An aspartate in a loop just beyond a helix, flanked by an alanine and a methionine, marks this site on a winged helix-turn-helix domain-containing protein from Klebsiella. The rest of the site includes the end of that helix and the protein's N-terminal strand. The binder was a nanobody, numbered here sequentially along its chain. The structures and all effects on binding are a prediction model's presumably reasonable guesses, and none was measured.

Target: MKTYLINDNCVYNEGKYELRTASNSKVIKMTAMRAKCLSFIIENADMDIIERQKITTELWGSRSHFVNDANLTQILYLIRRDLKSLGINDLFIIIPR

Starting nanobody: QVQLVESGGRLVQTGGSLRLSCAASGDVGSISKFGWFRQAPGKEREFVAAIFRRRNIRYYADSVAGRFTISRDNAKNTVALQMNSLKPEDTAIYYCAAWVYDGGGIELLYWGQGTQVTVSS

Computed backbone of the complex, before any changes:
Amino acid sequence: MKTYLINDNCVYNEGKYELRTASNSKVIKMTAMRAKCLSFIIENADMDIIERQKITTELWGSRSHFVNDANLTQILYLIRRDLKSLGINDLFIIIPR
Amino acid sequence: QVQLVESGGRLVQTGGSLRLSCAASGDVGSISKFGWFRQAPGKEREFVAAIFRRRNIRYYADSVAGRFTISRDNAKNTVALQMNSLKPEDTAIYYCAAWVYDGGGIELLYWGQGTQVTVSS
Repeated sequence: MKTYLINDNCVYNEGKYELRTASNSKVIKMTAMRAKCLSFIIENADMDIIERQKITTELWGSRSHFVNDANLTQILYLIRRDLKSLGINDLFIIIPR
Repeated sequence: QVQLVESGGRLVQTGGSLRLSCAASGDVGSISKFGWFRQAPGKEREFVAAIFRRRNIRYYADSVAGRFTISRDNAKNTVALQMNSLKPEDTAIYYCAAWVYDGGGIELLYWGQGTQVTVSS
């Protein structure tokens, strides 16, 4: 389990599924699946573009072909919403198929 | 190719502090992240910390979060690990690491030779 510091103003705790401001003024809880997705995205953030298939494979492994694109789209929407509420924009770009 | 050289490992007391340094040379333009791993006797090498070369993102294993700080100097291609509040369980060989793109979208992981850190009771 890891703790991530993003732009000196956000702390992401993987083990607690939490995003928080560095001042602790705002705390956002996530599901385990969204946290797993966020961890993967952050660790690949130097890639300007992350392919959707790489994300689905990481999250669902061999079952990735059973996953509806809407499920991933919803996960990514919620992650972007939560990051934006903490002032983090443009962390990642994901190519549609 | 990337070469990594660590320095600064030594014996320190529990509760003490220590700063490790690592210098990168060779094809340093391809480095995406710097990091530190450690290996205690009889254990597998474990992740300690990483910092992006071009982004303001750092991350730490929970066992060291709040005690260790990773930093970098891109002009000198160096990375450092400031270790505070050291515990006997931090005793290990510490390895500098670099993640390097191979041009095909795959990151390769390069290692230094390691520097010994020993924390006495």

At the outset, nanobody residues Asn56, Arg58, Tyr60 and Asp62 paired backbone to backbone with target Asn7, Leu5, Thr3 and Met1, respectively, as strands do in a β-sheet. Side chains from all three CDRs met the target's stretch from Glu43 to Met47. Each mutant was made from, and compared with, the best design so far, called the working design.

The first mutant, Arg54Asn/Asn56Gln/Ile57Thr/Tyr59Phe, altered CDR2. Arg54 and Ile57 had only grazed the target, whereas Asn56 hydrogen-bonded to target Asn7 and Asp8, and Tyr59 lay against target Lys2, Tyr4 and Glu43. Predicted affinity fell sharply. No reliable complex emerged, so the fault could not be traced to one mutation.

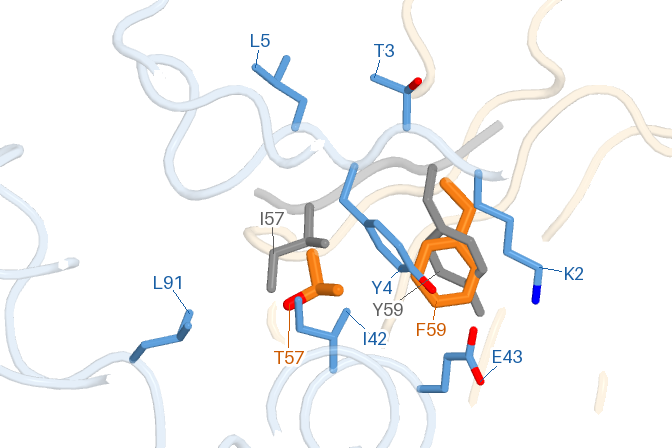
Tyr59Phe and Ile57Thr near target Lys2, Tyr4, Leu5 and Glu43, with old side chains gray, new ones orange and target residues blue. Dashes in these pictures mark polar contacts in a single prediction; the text counts only contacts that most of the models share.

Tyr59Asn alone replaced the ring that spanned Lys2 and Tyr4 on the target's strand and Glu43 on its helix. This was a far poorer predicted binder. Asn59 reached only Tyr4, and nanobody Asp62 lost its backbone bond to target Met1. The small amide probably could not fill the space between strand and helix, and new contacts elsewhere did not compensate.

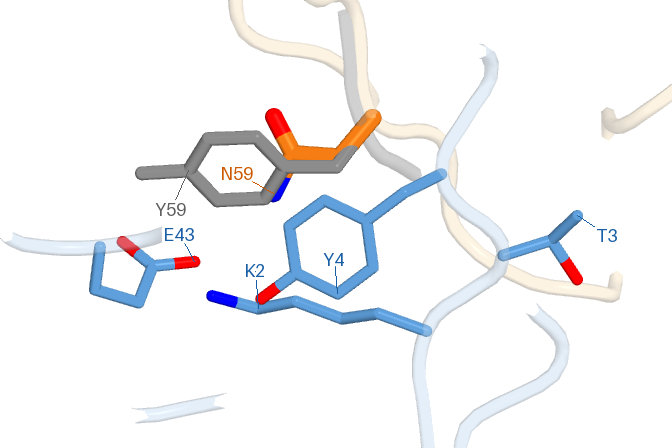
Tyr59Asn beside target Lys2, Thr3, Tyr4 and Glu43.

Ile106Arg changed a CDR3 residue with no lasting target contact. Computed binding stayed about level, and the mutation was not retained. The arginine merely brushed target Met47, apparently too peripheral to matter.

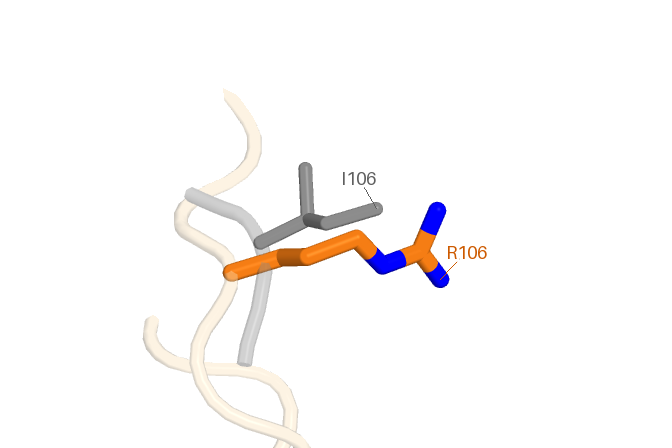
Ile106Arg, with no target residue close enough to be drawn.

In Arg58Thr/Tyr101Ile/Gly103Pro/Ile106Arg, Arg58 had paired with target Leu5 and formed a salt bridge with target Asp8. Tyr101 had rested on target Met47 and hydrogen-bonded to its backbone, while Gly103 and Ile106 had no steady partners. The combination was predicted to boost binding and became the working design. Thr58 kept the backbone pairing without the salt bridge, Ile101 lay against target Asp46 and Met47, and Pro103 and Arg106 stayed clear. Nanobody Ser32 and Arg55 gained polar bonds to target Asp46, and Ile57 settled against target Ile6. Threonine favors strands and proline stiffens loops, but no single mutation could be credited.

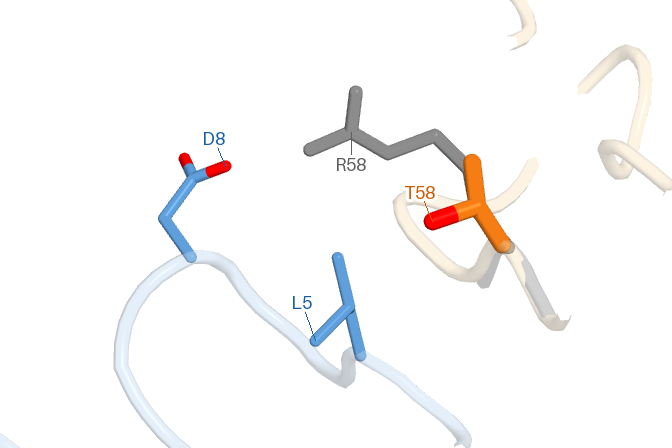
Arg58Thr beside target Leu5 and Asp8.

Trp99Arg exchanged a CDR3 residue that had no steady hold on the target. Predicted affinity rose, and this mutant was carried forward as the working design. Arg99 formed a salt bridge with target Asp46 and hydrogen-bonded to target Asn44 and the backbone of Glu43, while nanobody Arg55 gave up its own bridge to Asp46. A long cationic side chain probably suits this spot because it can reach both the carboxylate and the oxygens at the helix end.

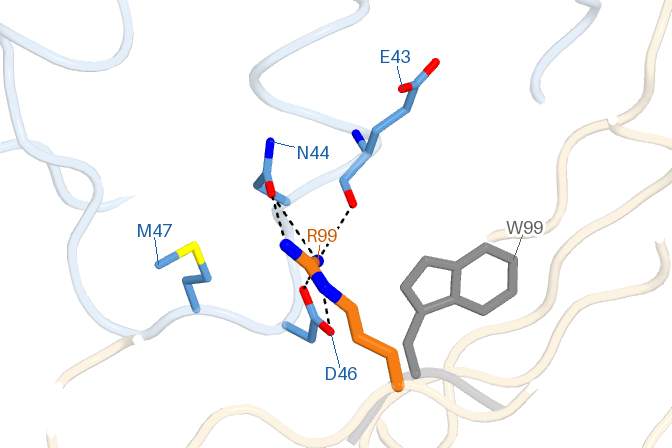
Trp99Arg with target Glu43, Asn44, Asp46 and Met47.

Phe52Trp/Arg55Met/Asn56Arg/Arg99Ser involved that arginine and part of CDR2. Phe52 had covered target Glu43, Ala45 and Asp46, Arg55 had bonded to the backbone of target Ala45 and Leu91, and Asn56 had held target Asn7 and Asp8. Computed binding went down steeply, and the model found no convincing arrangement. Losing the Arg99 network and crowding position 52 were both plausible causes.

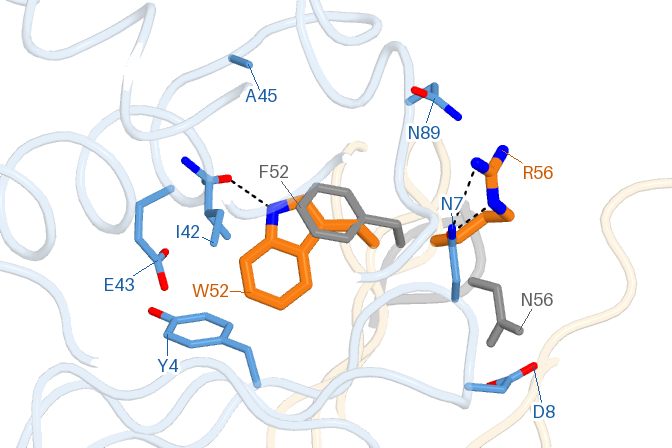
Phe52Trp and Asn56Arg near target Asn7, Asp8, Glu43 and Ala45.

Phe52His put a smaller, polar ring in place of the one covering target Glu43, Ala45 and Asp46. It was predicted to diminish binding. His52 turned to target Ile42, touching it and bonding to its backbone, while nanobody Arg99 lost its hydrogen bonds to target Glu43 and Asn44. The nonpolar phenyl ring seemed to seat this region better.

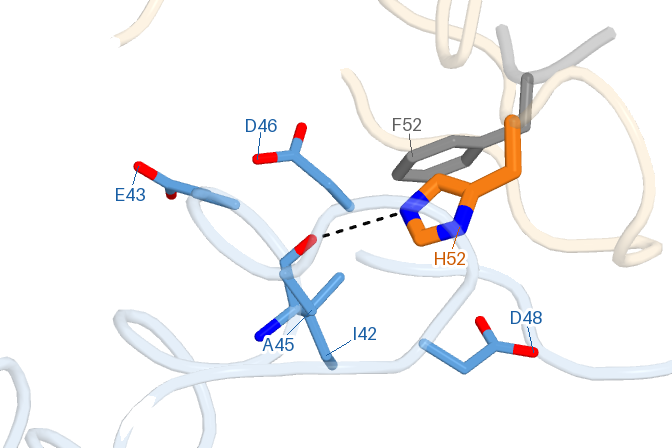
Phe52His among target Ile42, Glu43, Ala45 and Asp46.

Arg55Ile removed the side chain that hydrogen-bonded to the backbone of target Ala45 and Leu91. The change was predicted to be tolerated but brought no gain, so arginine stayed. Ile55 leaned on target Ala45, and nanobody Ile57 met target Ile42. Either the hydrogen bonds were worth little or nonpolar contact made up for them.

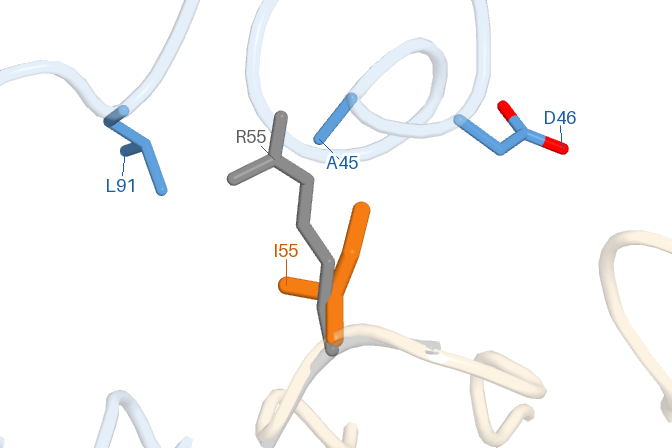
Arg55Ile near target Ala45, Asp46 and Leu91.

Ser32Gly/Phe52Gly/Gly105Arg/Leu109Glu took away the serine's hydrogen bond to target Asp46 and the ring beside it. Gly105 had skimmed target Met47 and Lys54, and Leu109 had no regular partner. The result was a much poorer predicted binder. Gly32 scarcely reached Asp46, the other new residues made no steady contact, and nanobody Asn56 lost its bond to target Asp8. The gap left by Phe52 was a likely contributor.

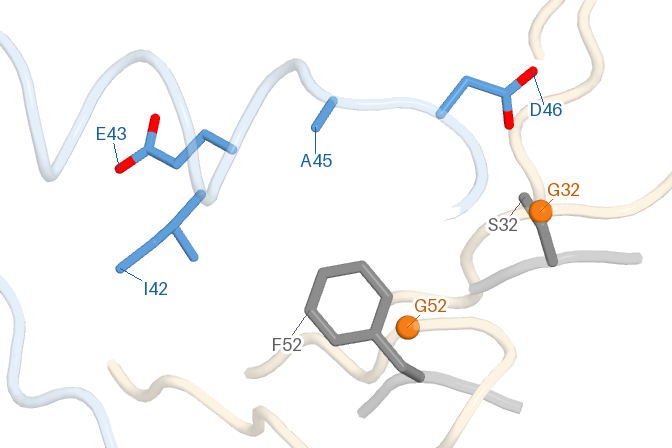
Phe52Gly and Ser32Gly facing target Ile42, Glu43, Ala45 and Asp46.

Phe52Gly/Asn56Asp/Ile57Arg/Gly105Ala altered the same ring, the asparagine bonded to target Asn7 and Asp8, the isoleucine against target Ile6, and the peripheral glycine. Predicted affinity dropped heavily, leaving no dependable pose. Besides losing the ring, the mutant would have placed an acid near target Asp8 and a charge in nonpolar surroundings, either of which might be costly.

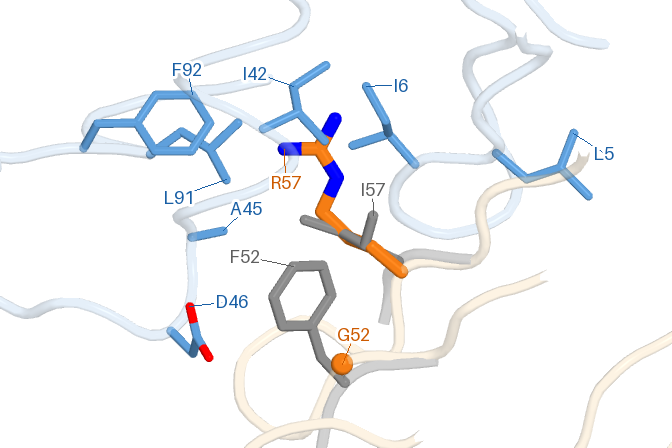
Phe52Gly and Ile57Arg, overlaid on the working design's pose, near target Leu5, Ile6, Ile42, Ala45 and Leu91.

Ile101Leu swapped the side chain resting on target Met47 for its isomer. Computed binding hardly moved, and isoleucine was kept. Leu101 touched target Asp46 and Met47, while nanobody Arg99 lost its bond to the target's Glu43 backbone. Either aliphatic shape apparently served.

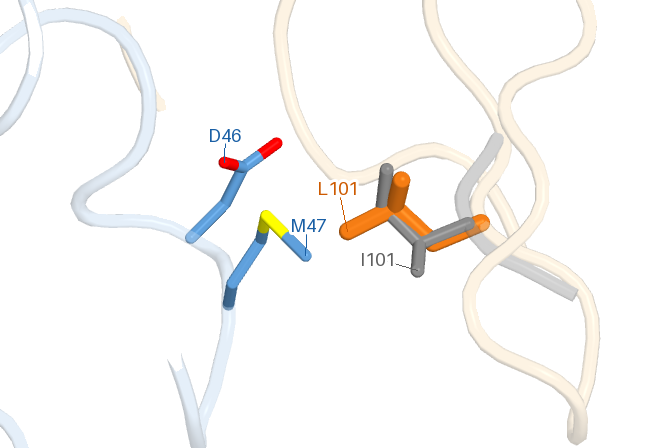
Ile101Leu against target Asp46 and Met47.

Gly105Gln added a side chain where the binder just skirted target Met47 and Lys54. Predicted affinity was essentially unchanged, and the working design stood. Gln105 only grazed target Met47, Asp48 and Ile49, suggesting spare room at this edge but little to grip.

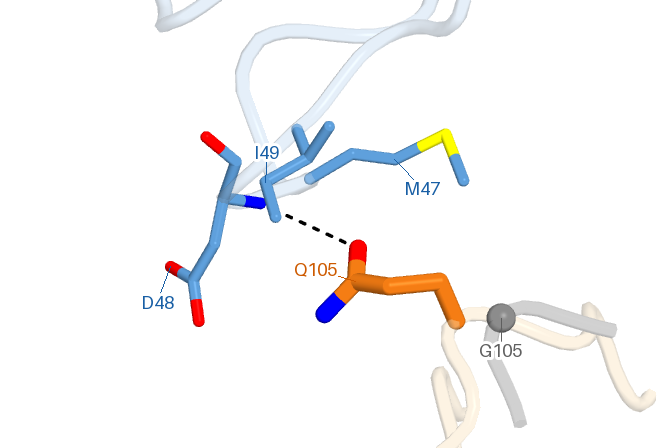
Gly105Gln near target Met47, Asp48 and Ile49.

Ser32Ile/Arg55Asn/Thr58Phe/Ile101Gln changed the partners of target Asp46, Ala45 and Leu91, Leu5, and Met47, in that order. Together the mutations were predicted to be severely damaging. Phe58 kept the strand pairing and pressed on target Leu5, but Ile32 could not hydrogen-bond to Asp46, Asn55 lost contact, and Gln101 left Met47. Nanobody Arg99 also let go of target Asn44. Several losses around the target loop may have added up.

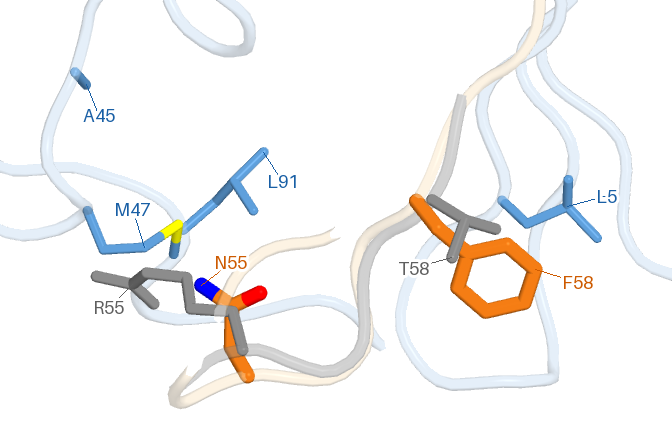
Thr58Phe and Arg55Asn near target Leu5, Ala45, Met47 and Leu91.

In Lys33Gln/Phe52Tyr/Tyr59Phe/Arg99Leu, all the original residues had contacted target Glu43, Lys33 and Arg99 through hydrogen bonds to its backbone and the rings through packing. Computed binding fell a long way, with no trustworthy complex to inspect. Removing positive charges from an acidic patch was a reasonable suspect, although the moved ring hydroxyl could also have mattered.

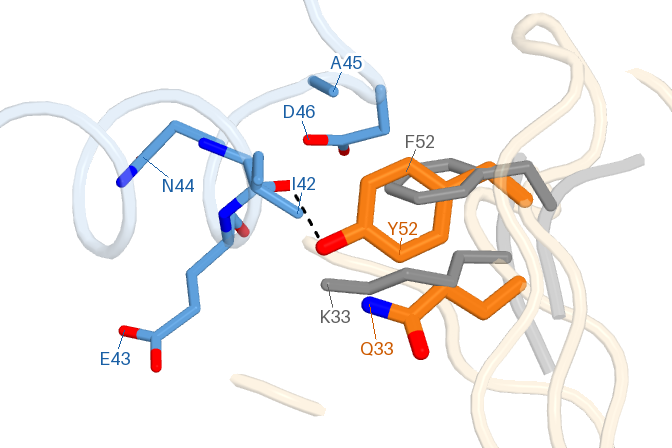
Phe52Tyr and Lys33Gln by target residues Ile42 to Asp46.

Thr58Glu altered the residue whose backbone paired with target Leu5. It was predicted to diminish binding greatly. The pairing survived and Glu58 lay against Leu5, but its carboxylate came close to target Asp8, and nanobody Ser32 lost hold of target Asp46. Charge repulsion was the likely cause, since arginine and threonine had both been accommodated here.

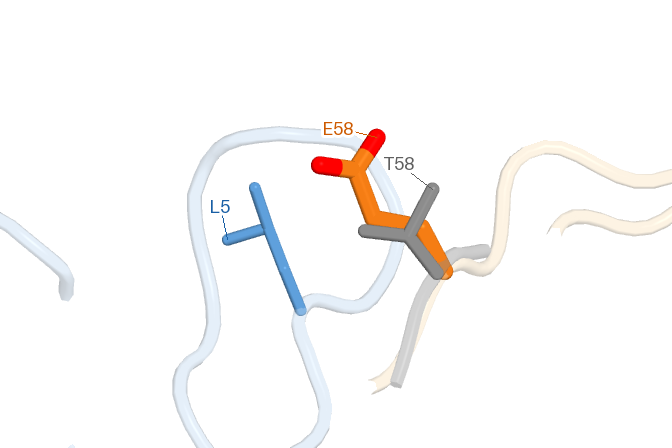
Thr58Glu beside target Leu5.

Phe52Trp/Asn56Ser/Thr58Pro/Tyr59Arg replaced the ring over target Ala45, the residues paired with target Asn7 and Leu5, and the tyrosine against target Lys2, Tyr4 and Glu43. This made a far poorer predicted binder, for which no credible pose was found. Proline lacks the backbone NH used in strand pairing, though any of the other mutations could have contributed.

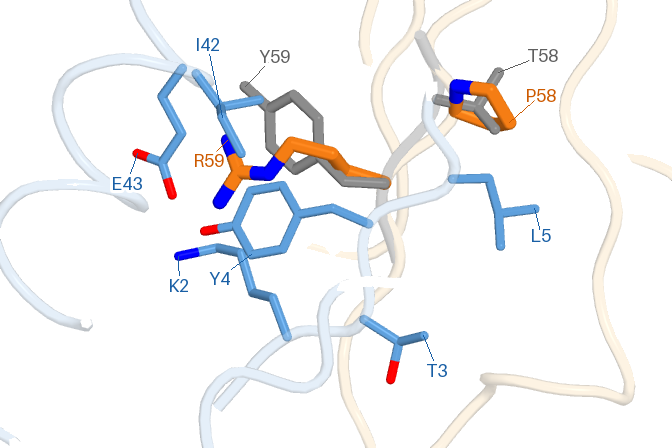
Tyr59Arg and Thr58Pro, overlaid on the working design's pose, near target Lys2, Tyr4, Leu5 and Glu43.

Ile57Val/Tyr59Ile/Ile101Thr/Gly105Arg changed the residue against target Ile6, the tyrosine spanning strand and helix, and the CDR3 residues near target Met47. Predicted affinity declined steeply. Val57 still met Ile6, but Ile59 reached Lys2 and Tyr4 without Glu43, Thr101 traded Met47 for target Asp46, and Arg105 made only glancing contact. The shortened reach at position 59 echoed Tyr59Asn and may explain part of the loss.

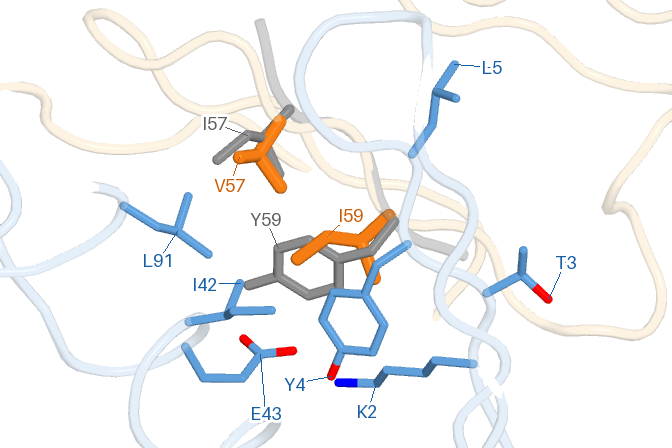
Tyr59Ile and Ile57Val near target Lys2, Tyr4, Leu5, Ile42 and Glu43.

Arg55Lys kept the positive charge of the residue bonded to the backbone of target Ala45 and Leu91. Computed binding was about the same, so the mutation was not adopted. Lys55 rested on Ala45 without those hydrogen bonds, as isoleucine had, which again suggested they were dispensable.

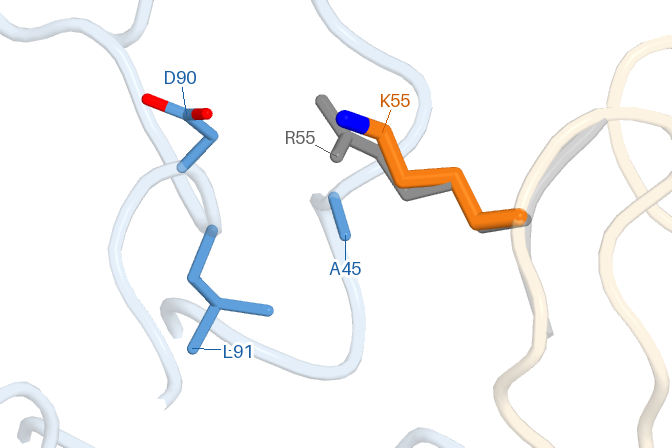
Arg55Lys near target Ala45, Asp90 and Leu91.

The best design overall was Arg58Thr/Trp99Arg/Tyr101Ile/Gly103Pro/Ile106Arg, a far better predicted binder than the starting nanobody, with a confidently modelled interface.

Final nanobody: QVQLVESGGRLVQTGGSLRLSCAASGDVGSISKFGWFRQAPGKEREFVAAIFRRRNITYYADSVAGRFTISRDNAKNTVALQMNSLKPEDTAIYYCAARVIDPGGRELLYWGQGTQVTVSS

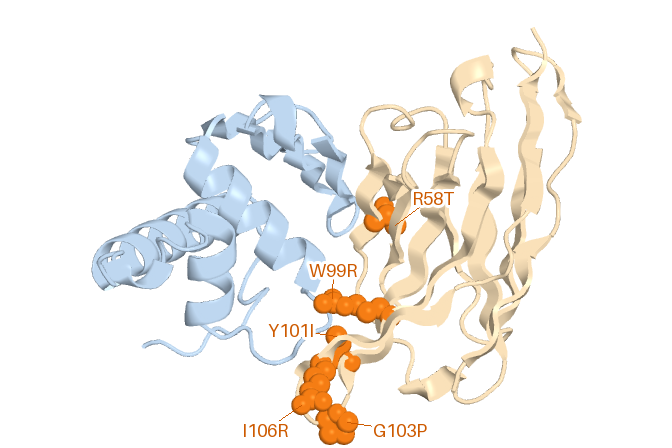
The whole final complex, with the target pale blue, the binder pale orange and side chains that differ from the start as orange spheres.

Against this target, the predictions favor a binder that pairs with the N-terminal strand through positions 56, 58, 60 and 62 while also gripping the helix end and the loop after it. They favor arginine at binder position 99 for target Glu43, Asn44 and Asp46, supported by Ser32 and Lys33. Phenylalanine at 52 and tyrosine at 59 supplied the preferred packing, and isoleucine or leucine at 101 suited target Met47. Binder position 55 accepted arginine, lysine or isoleucine, and the single changes at 105 and 106 made little difference. The predictions argue against an acid at 58 near target Asp8 and against smaller polar replacements for the rings at 52 and 59. Less directly, since these changes came only in combinations, they discourage proline in the paired strand and removing positive charge from around target Glu43 and Asp46.